Minibinder design against an Acidobacteriota integrase SAM-like N-terminal domain-containing protein

Target sequence: MRSLQAWVSRRVGGWSLVRARGTMVRYRYREDVLTWLTRHGVCPRPSTPPALAHEFVNDLYRYELRRLREQLVSGTIPRIGYADRVVALRRKYPLVSLRPSEWAEPVS

Starting binder sequence: SLEEELREAIESGDAKRAAEVLIEILKEFGKNNPEARQAYRDARYFYRRYRGRAGWEDLVAGFVFKRLLDGKFASRRLKRFLRRAKRRFLRRLQ

This is the structural model for those sequences.
């Protein structure tokens, strides 16, 4: 039983009414979204809720940003060029500009 | 071996075990390689945060596969094995 998919098939954070219950809900991800997800190493199944994948990618971005800052504070990388590294990191994560509902749609 | 354990987990459809074995592979590399050690810490962070969420196994396993395949610490032979394992992992869970 997939716990989250059973409770909601109505709107709660973009999830179906049956979320957090045993009913299987499947999703069709946009192809351009899947291309970026593959680059991040994120491999959703058809049953993977887009809200969960979105949370994971956003956490990955924030985590990498925190690590970059830690490298600056520790002296591992110089202050000169740090802003450019932050910009470059953000450009690797265009998916964070989209809402979870824009990543995938439920299918039957 | 960990490679054999990974193969067995994938063959049996045990996605939780597959993700955990992948993390152990990173751990072993992390003993002597700083890049791998950081990837291991990252994997542990996401494992702890996402375990128990619907579909977490695929997300964490994919993350670890990516780190191993992109890392400069894994041999070409291991990367070939991991690419095949990843393909089988994704097919088995469709």
């Amino acid at each position: 039983m997939r716990s989250l998919q059973a409770w909601v098939s109505r709107r709660v954070g973009g999830w179906s009414l049956v979320r957090a219950r045993g009913t299987m809900v499947r999703y069709r991800y946009r192809e351009d979204v899947l291309t970026w997800l593959t680059r991040h190493g994120v491999c959703p199944r058809p049953s993977t809720p887009p809200a969960l994948a979105h949370e994971f990618v956003n956490d990955l971005y924030r985590y990498e940003l925190r690590r970059l800052r830690e490298q600056l504070v520790s002296g591992t990388i110089p202050r000169i060029g740090y802003a450019d590294r932050v910009v470059a990191l953000r450009r690797k994560y265009p998916l964070v500009s989209l809402r979870p509902s824009e990543w995938a749609e439920p299918v039957s | 071996s960990l490679e054999e354990e990974l193969r067995e987990a994938i063959e049996s459809g045990d996605a939780k075990r597959a993700a955990e074995v992948l993390i152990e592979i990173l751990k072993e590399f992390g003993k002597n390689n700083p890049e791998a050690r950081q990837a291991y810490r990252d994997a542990r962070y996401f494992y702890r945060r996402y375990r128990g969420r619907a579909g977490w196994e695929d997300l964490v396993a994919g993350f670890v596969f990516k780190r191993l395949l992109d890392g400069k610490f894994a041999s070409r032979r291991l990367k070939r094995f991991l690419r095949r394992a990843k393909r089988r992992f994704l097919r088995r869970l469709q």

All structures and binding effects described here came from computation, and none was measured.

1. A quick pass on Q38R + F46E + L59K predicted far weaker binding than for the starting binder, which remained the parent. No reliable pose emerged. In the parent, binder F46 lay against target F56, D59, L60 and Y63, and binder L59 against target L52 and F56. Charging both probably disrupted this largely hydrophobic contact, while the new R38 may have repelled target R67.

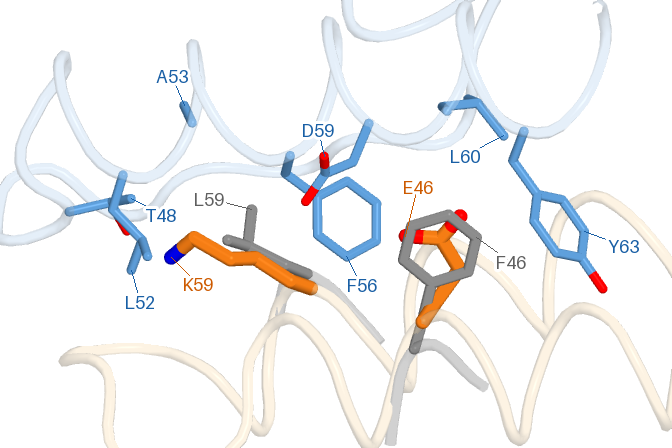
L59K and F46E laid onto the parent's pose near target L52, F56, L60 and Y63, with old side chains in gray, new ones in orange and target residues in blue. Only one of the repeated predictions is pictured each time, with dashes for its possible hydrogen bonds; a bond that most other predictions lack is treated as absent in the text.

2. With R41K + F63L + K86Y in place, the target was predicted to be engaged better, and this variant became the parent. On binder helix 4, L63 retained the phenylalanine's contacts with target F56 and L60 and its backbone hydrogen bond to target G41. Binder K41, like the arginine, only grazed target Y63. On helix 5, binder Y86 and F89 settled against target C43, and binder K66 gained contact with target R39. Better cover of the loop around C43 may have helped, though no substitution was tested alone.

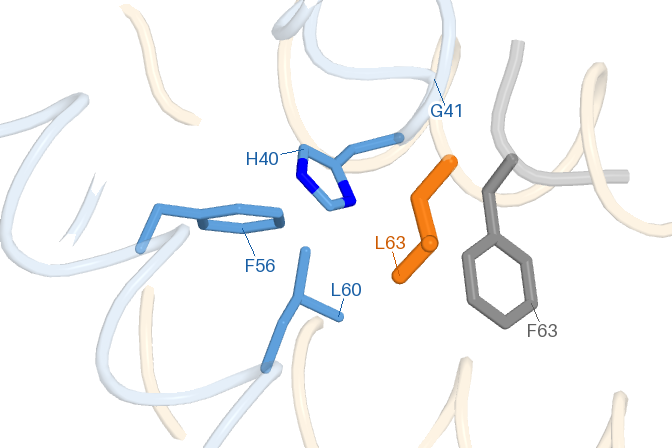
F63L beside target H40, G41, F56 and L60.

3. Relative to the parent, Y50F + A54L + F89Y was predicted to disfavor complex formation, and it was dropped. Binder F50 still rested on target L52, E55 and F56, but lost the tyrosine's hydrogen bonds to target D59 and the E55 backbone. Binder Y89 no longer held target C43. Those losses plausibly outweighed the new contacts of binder L54 with target M24 and P49.

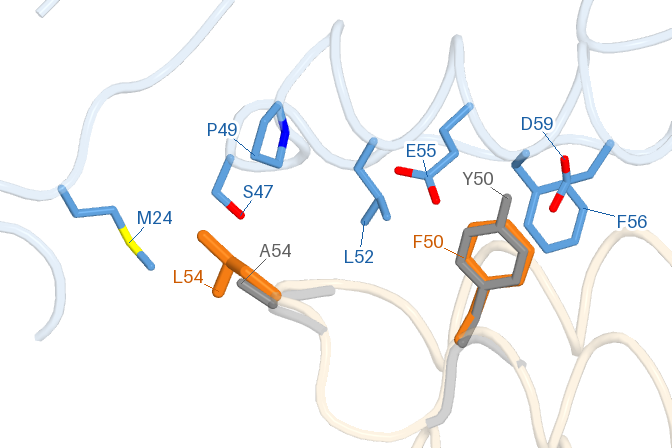
Y50F and A54L with target M24, P49, L52, E55, F56 and D59.

4. When G13T + Y50A + R67Q was made, predicted binding stayed put, and the parent was kept. Binder A50 gave up all the tyrosine's contacts, and Q67 lost a marginal one with target L60. The pose shifted, however: binder W56 moved onto target L52, E55 and F56, and binder T13 met target W15 through packing and a backbone hydrogen bond. One aromatic side chain seems to have stood in for another.

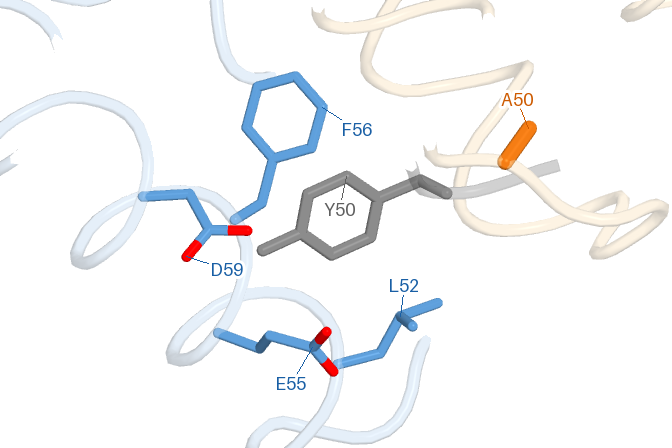
Y50A near target L52, E55, F56 and D59.

5. A first look at F29A + L78V + R92S suggested a gain in predicted binding, and the variant became the parent. Binder positions 29 and 78 had no lasting target contact before or after. Binder R92 had only brushed target R45, whereas S92 formed a backbone hydrogen bond with it. Removing a positive charge near that arginine may have helped, but the contacts explain little of the gain.

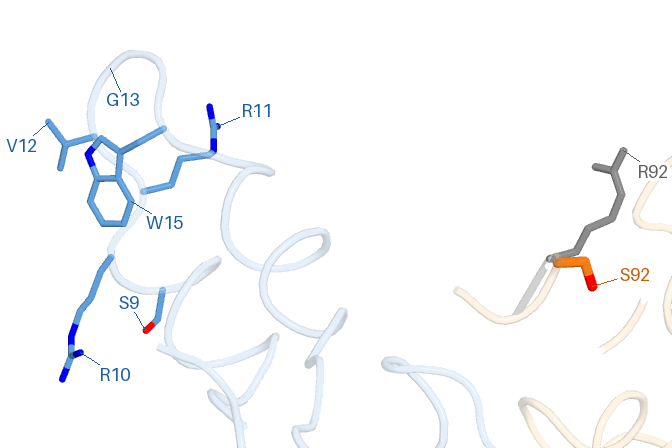
R92S with target S9, R10, R11, V12, G13 and W15.

6. With R49D + R53E + G62L in place, the modelled binder engaged the target far worse than the parent did. It had no dependable pose and was discarded. Binder R49 and R53 had formed salt bridges with target D59 and E55, so the reversals probably set acid against acid. A leucine at binder position 62 may also have crowded target G41 and C43, which the glycine had just reached.

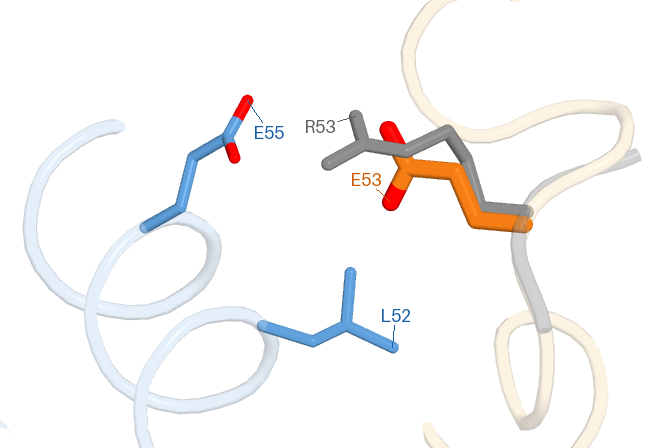
R53E laid onto the parent's pose beside target L52 and E55.

7. Compared with the parent, Q38E + K41I + A54L left predicted complex formation about the same and was not adopted. Binder E38 replaced packing against target R67 with a salt bridge, I41 stayed at the fringe of target Y63, and L54 leaned on target P49. These look like tolerant edge positions, which also makes A54L a less likely cause of the loss in variant 3.

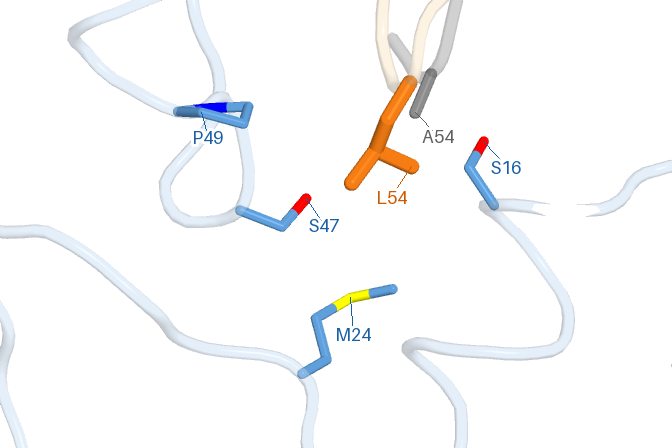
A54L near target S16, M24, S47 and P49.

8. On making Y45E + Y50A + A54S, predicted binding fell sharply, so the parent stood. Binder E45 lost the tyrosine's contact with target Y63, and A50 barely reached target L52. Binder S54 added only a hydrogen bond to the backbone of target S47. Y50A had been tolerated in variant 4, but here binder W56 did not fill in and a second aromatic contact was gone, which may account for the difference.

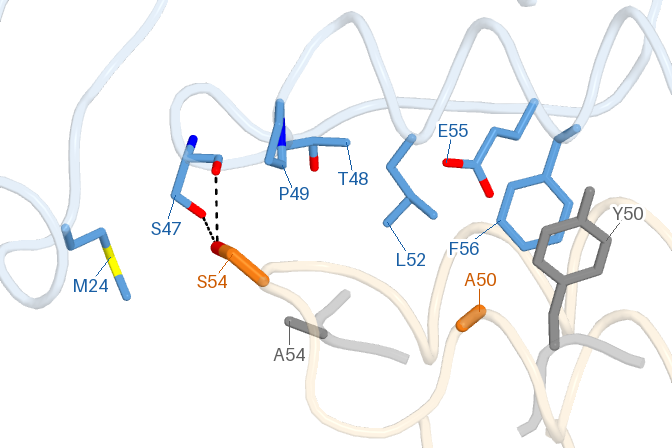
Y50A and A54S with target S47, P49, L52, E55 and F56.

9. A quick pass on K41L + Y50K + D58W came out neutral for predicted binding, and the parent was retained. Binder K50 traded the tyrosine's contacts for a salt bridge with target E55, while binder W56 again moved onto target L52 and E55, probably compensating. Binder W58 lay against target R45 in place of the aspartate's salt bridge, and L41 remained peripheral.

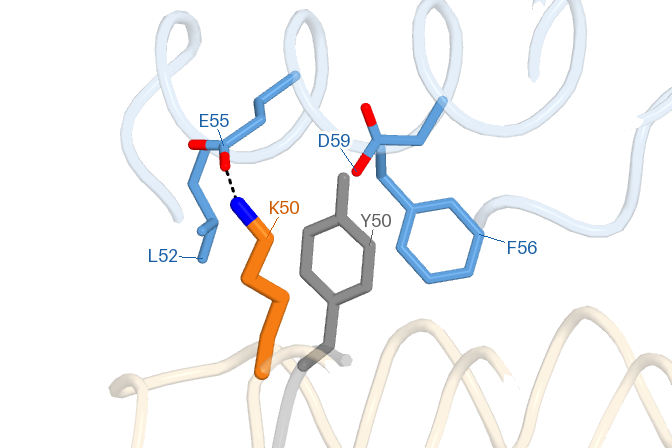
Y50K beside target L52, E55, F56 and D59.

10. With A15S + D42M + V64A in place, computed engagement of the target improved, and this became the parent. On binder helix 3, D42 had contacted target Y63 and formed a salt bridge with target R67. M42 gave up that bridge but lay against both target L60 and Y63, with a backbone hydrogen bond to the latter. Binder Q38 gained a hydrogen bond to target R67, S15 came just within reach of target R45, and A64 stayed off the interface. A flexible nonpolar side chain plausibly suited the L60 and Y63 surface, although its share of the gain was not isolated.

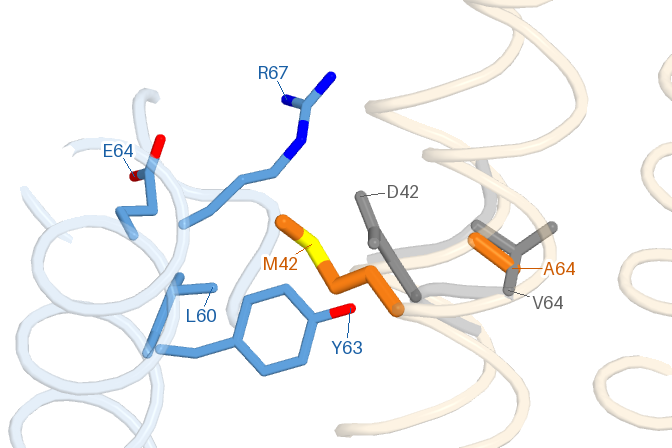
D42M and V64A near target L60, Y63, E64 and R67.

11. Relative to the parent, M42F + L90W + S92D disfavored the modelled complex and was not kept. Binder F42 still touched target L60 and Y63 but lacked the backbone hydrogen bond. Binder W90 stayed on target C43, and D92 lost a faint contact with target R45. The larger, stiffer rings may have fitted less well, but these small contact changes do not identify a cause.

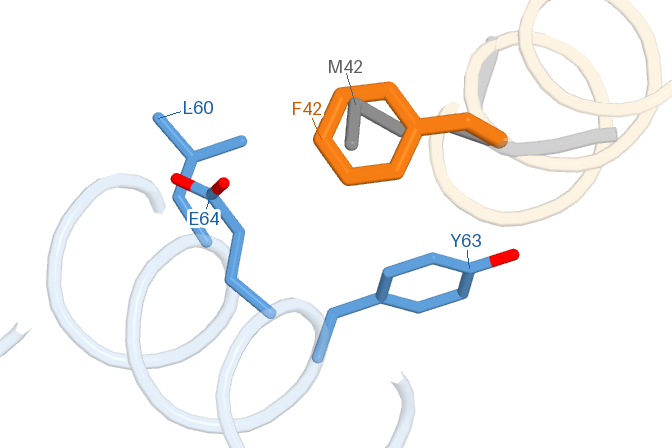
M42F beside target L60, Y63 and E64.

12. When A54P + E57A + R67F was introduced, expected binding held steady, and the parent was unchanged. Binder P54 skimmed target P49 and L52 as the alanine had, and neither A57 nor F67 made steady contact. The hydrogen bonds from binder Q38 to target R67 and from binder M42 to target Y63 disappeared, suggesting that neither was essential.

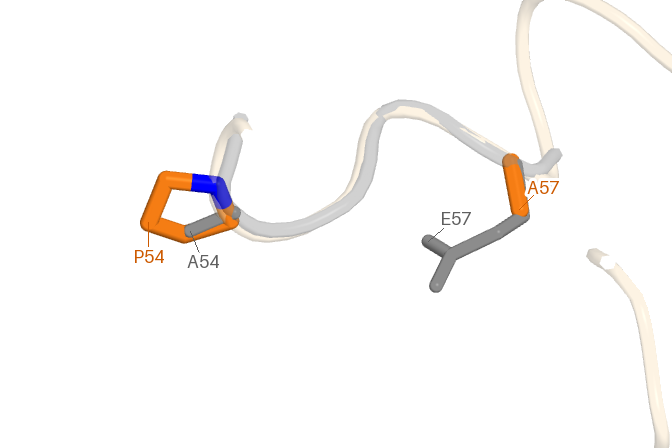
A54P and E57A, with no target residue close enough to be drawn.

13. A first look at R49L + D58N + R67L predicted no real change in binding, so it was not carried forward. Binder L49 still touched target D59 without the salt bridge, and L67 made no steady contact. Binder N58 replaced its bridge to target R45 with packing there and hydrogen bonds to target T48 and the C43 backbone. Giving up two salt bridges, with new hydrogen bonds in return, thus seemed far milder than the charge reversals in variant 6.

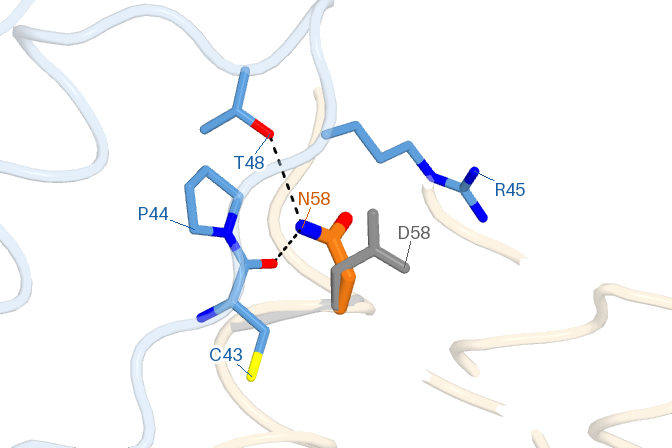
D58N with target C43, P44, R45 and T48.

14. With D58A + Y86L + L90K in place, the target was predicted to be engaged about as well as by the parent, which was kept. Binder A58 lost the salt bridge to target R45, L86 made no steady contact, and binder F89 left target C43. Binder K90 still lay against C43, presumably through its aliphatic stem. New hydrogen bonds from binder S15 to target R45 and from binder K66 to the target R39 backbone may have offset the losses.

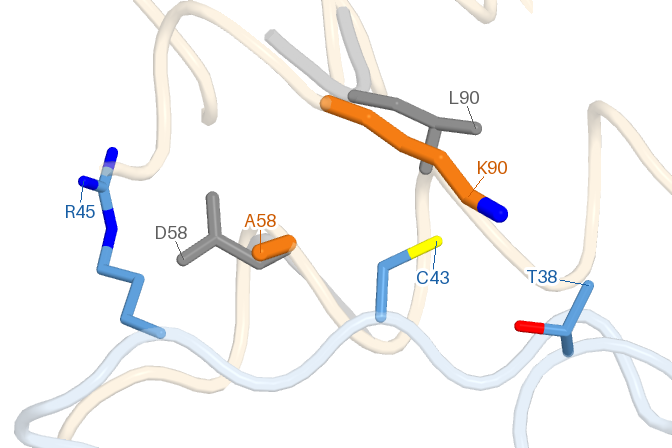
L90K and D58A near target T38, C43 and R45.

15. Against the parent, D58Y + V60S + K66S was predicted to disfavor complex formation, and it was set aside. Binder Y58 rested on target P44 and R45 and hydrogen-bonded to target T48. Binder S60 lost the valine's contact with target F56, and S66 only grazed target R39 and G41, which the lysine had covered. Since position 58 had accepted tryptophan, asparagine and alanine, the two serines were the likelier cause.

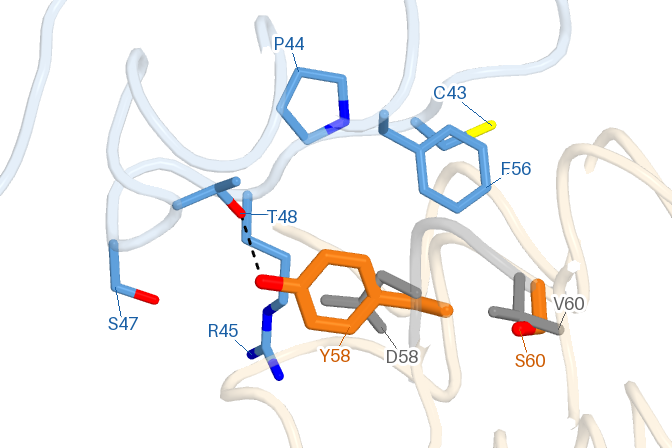
D58Y and V60S with target C43, P44, R45, T48 and F56.

16. On making F46W + Y50W + L63M, predicted binding dropped steeply, and the parent was retained. Both binder tryptophans reached the same target residues as their predecessors, though W50 lost the hydrogen bonds to the backbone of target E55 and F56. Binder M63 and M42 both lost contact with target L60. The bulkier rings may have disturbed a close fit, but the contacts only partly explain so large a drop.

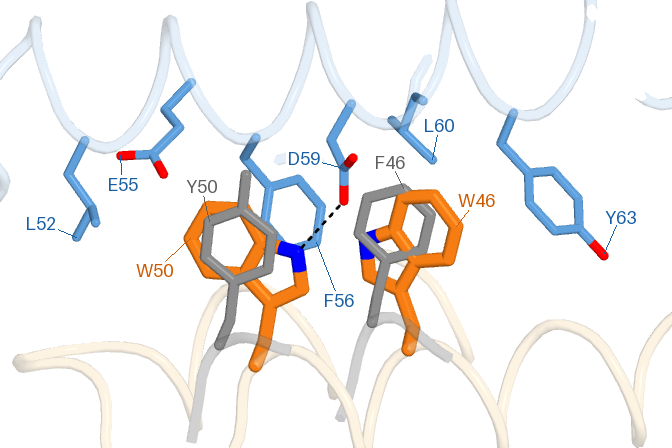
Y50W and F46W against target L52, E55, F56, D59, L60 and Y63.

The best design was variant 10, which carried A15S + F29A + R41K + D42M + F63L + V64A + L78V + K86Y + R92S. It had a confidently modelled interface and was predicted to bind far better than the starting binder.

Final binder sequence: SLEEELREAIESGDSKRAAEVLIEILKEAGKNNPEARQAYKMARYFYRRYRGRAGWEDLVAGLAFKRLLDGKFASRRVKRFLRRAYRRFLRSLQ

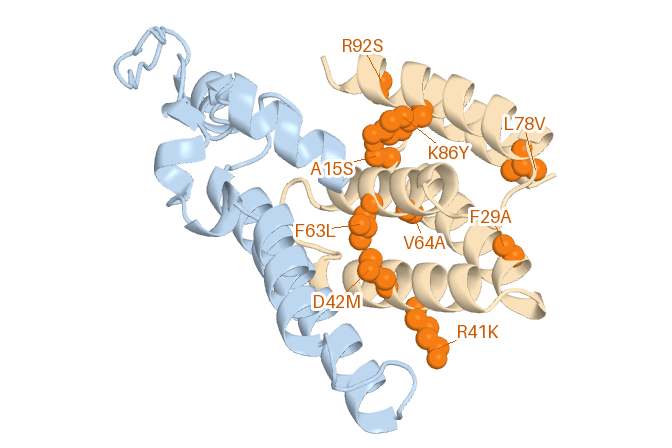
The final complex, with the target in pale blue, the binder in pale orange and side chains that differ from the start as orange spheres.

The predictions favored close nonpolar cover of the target's helical face at L52, F56, L60 and Y63. Binder F46 sat at its center, with Y45 and Y50 as further aromatic contacts and M42, L59, V60 and L63 as medium-sized aliphatic ones. Tyrosine suited position 50 by combining packing with hydrogen bonds, and its replacement was tolerated only when binder W56 moved in. Target E55 and D59 were matched by binder R53 and R49, although leucine was tolerated at 49. Along target R39 to R45, the models favored a long side chain at binder position 66 and packing from helix 5 around C43, while binder positions 41, 54, 58 and 67 accepted varied chemistry.

As substitutions always came in groups, the cautions are inferences. The predictions argued against charges at binder positions 45, 46 and 59, acids opposite target E55 and D59, serines at binder positions 60 and 66, and larger rings at 42, 46 and 50.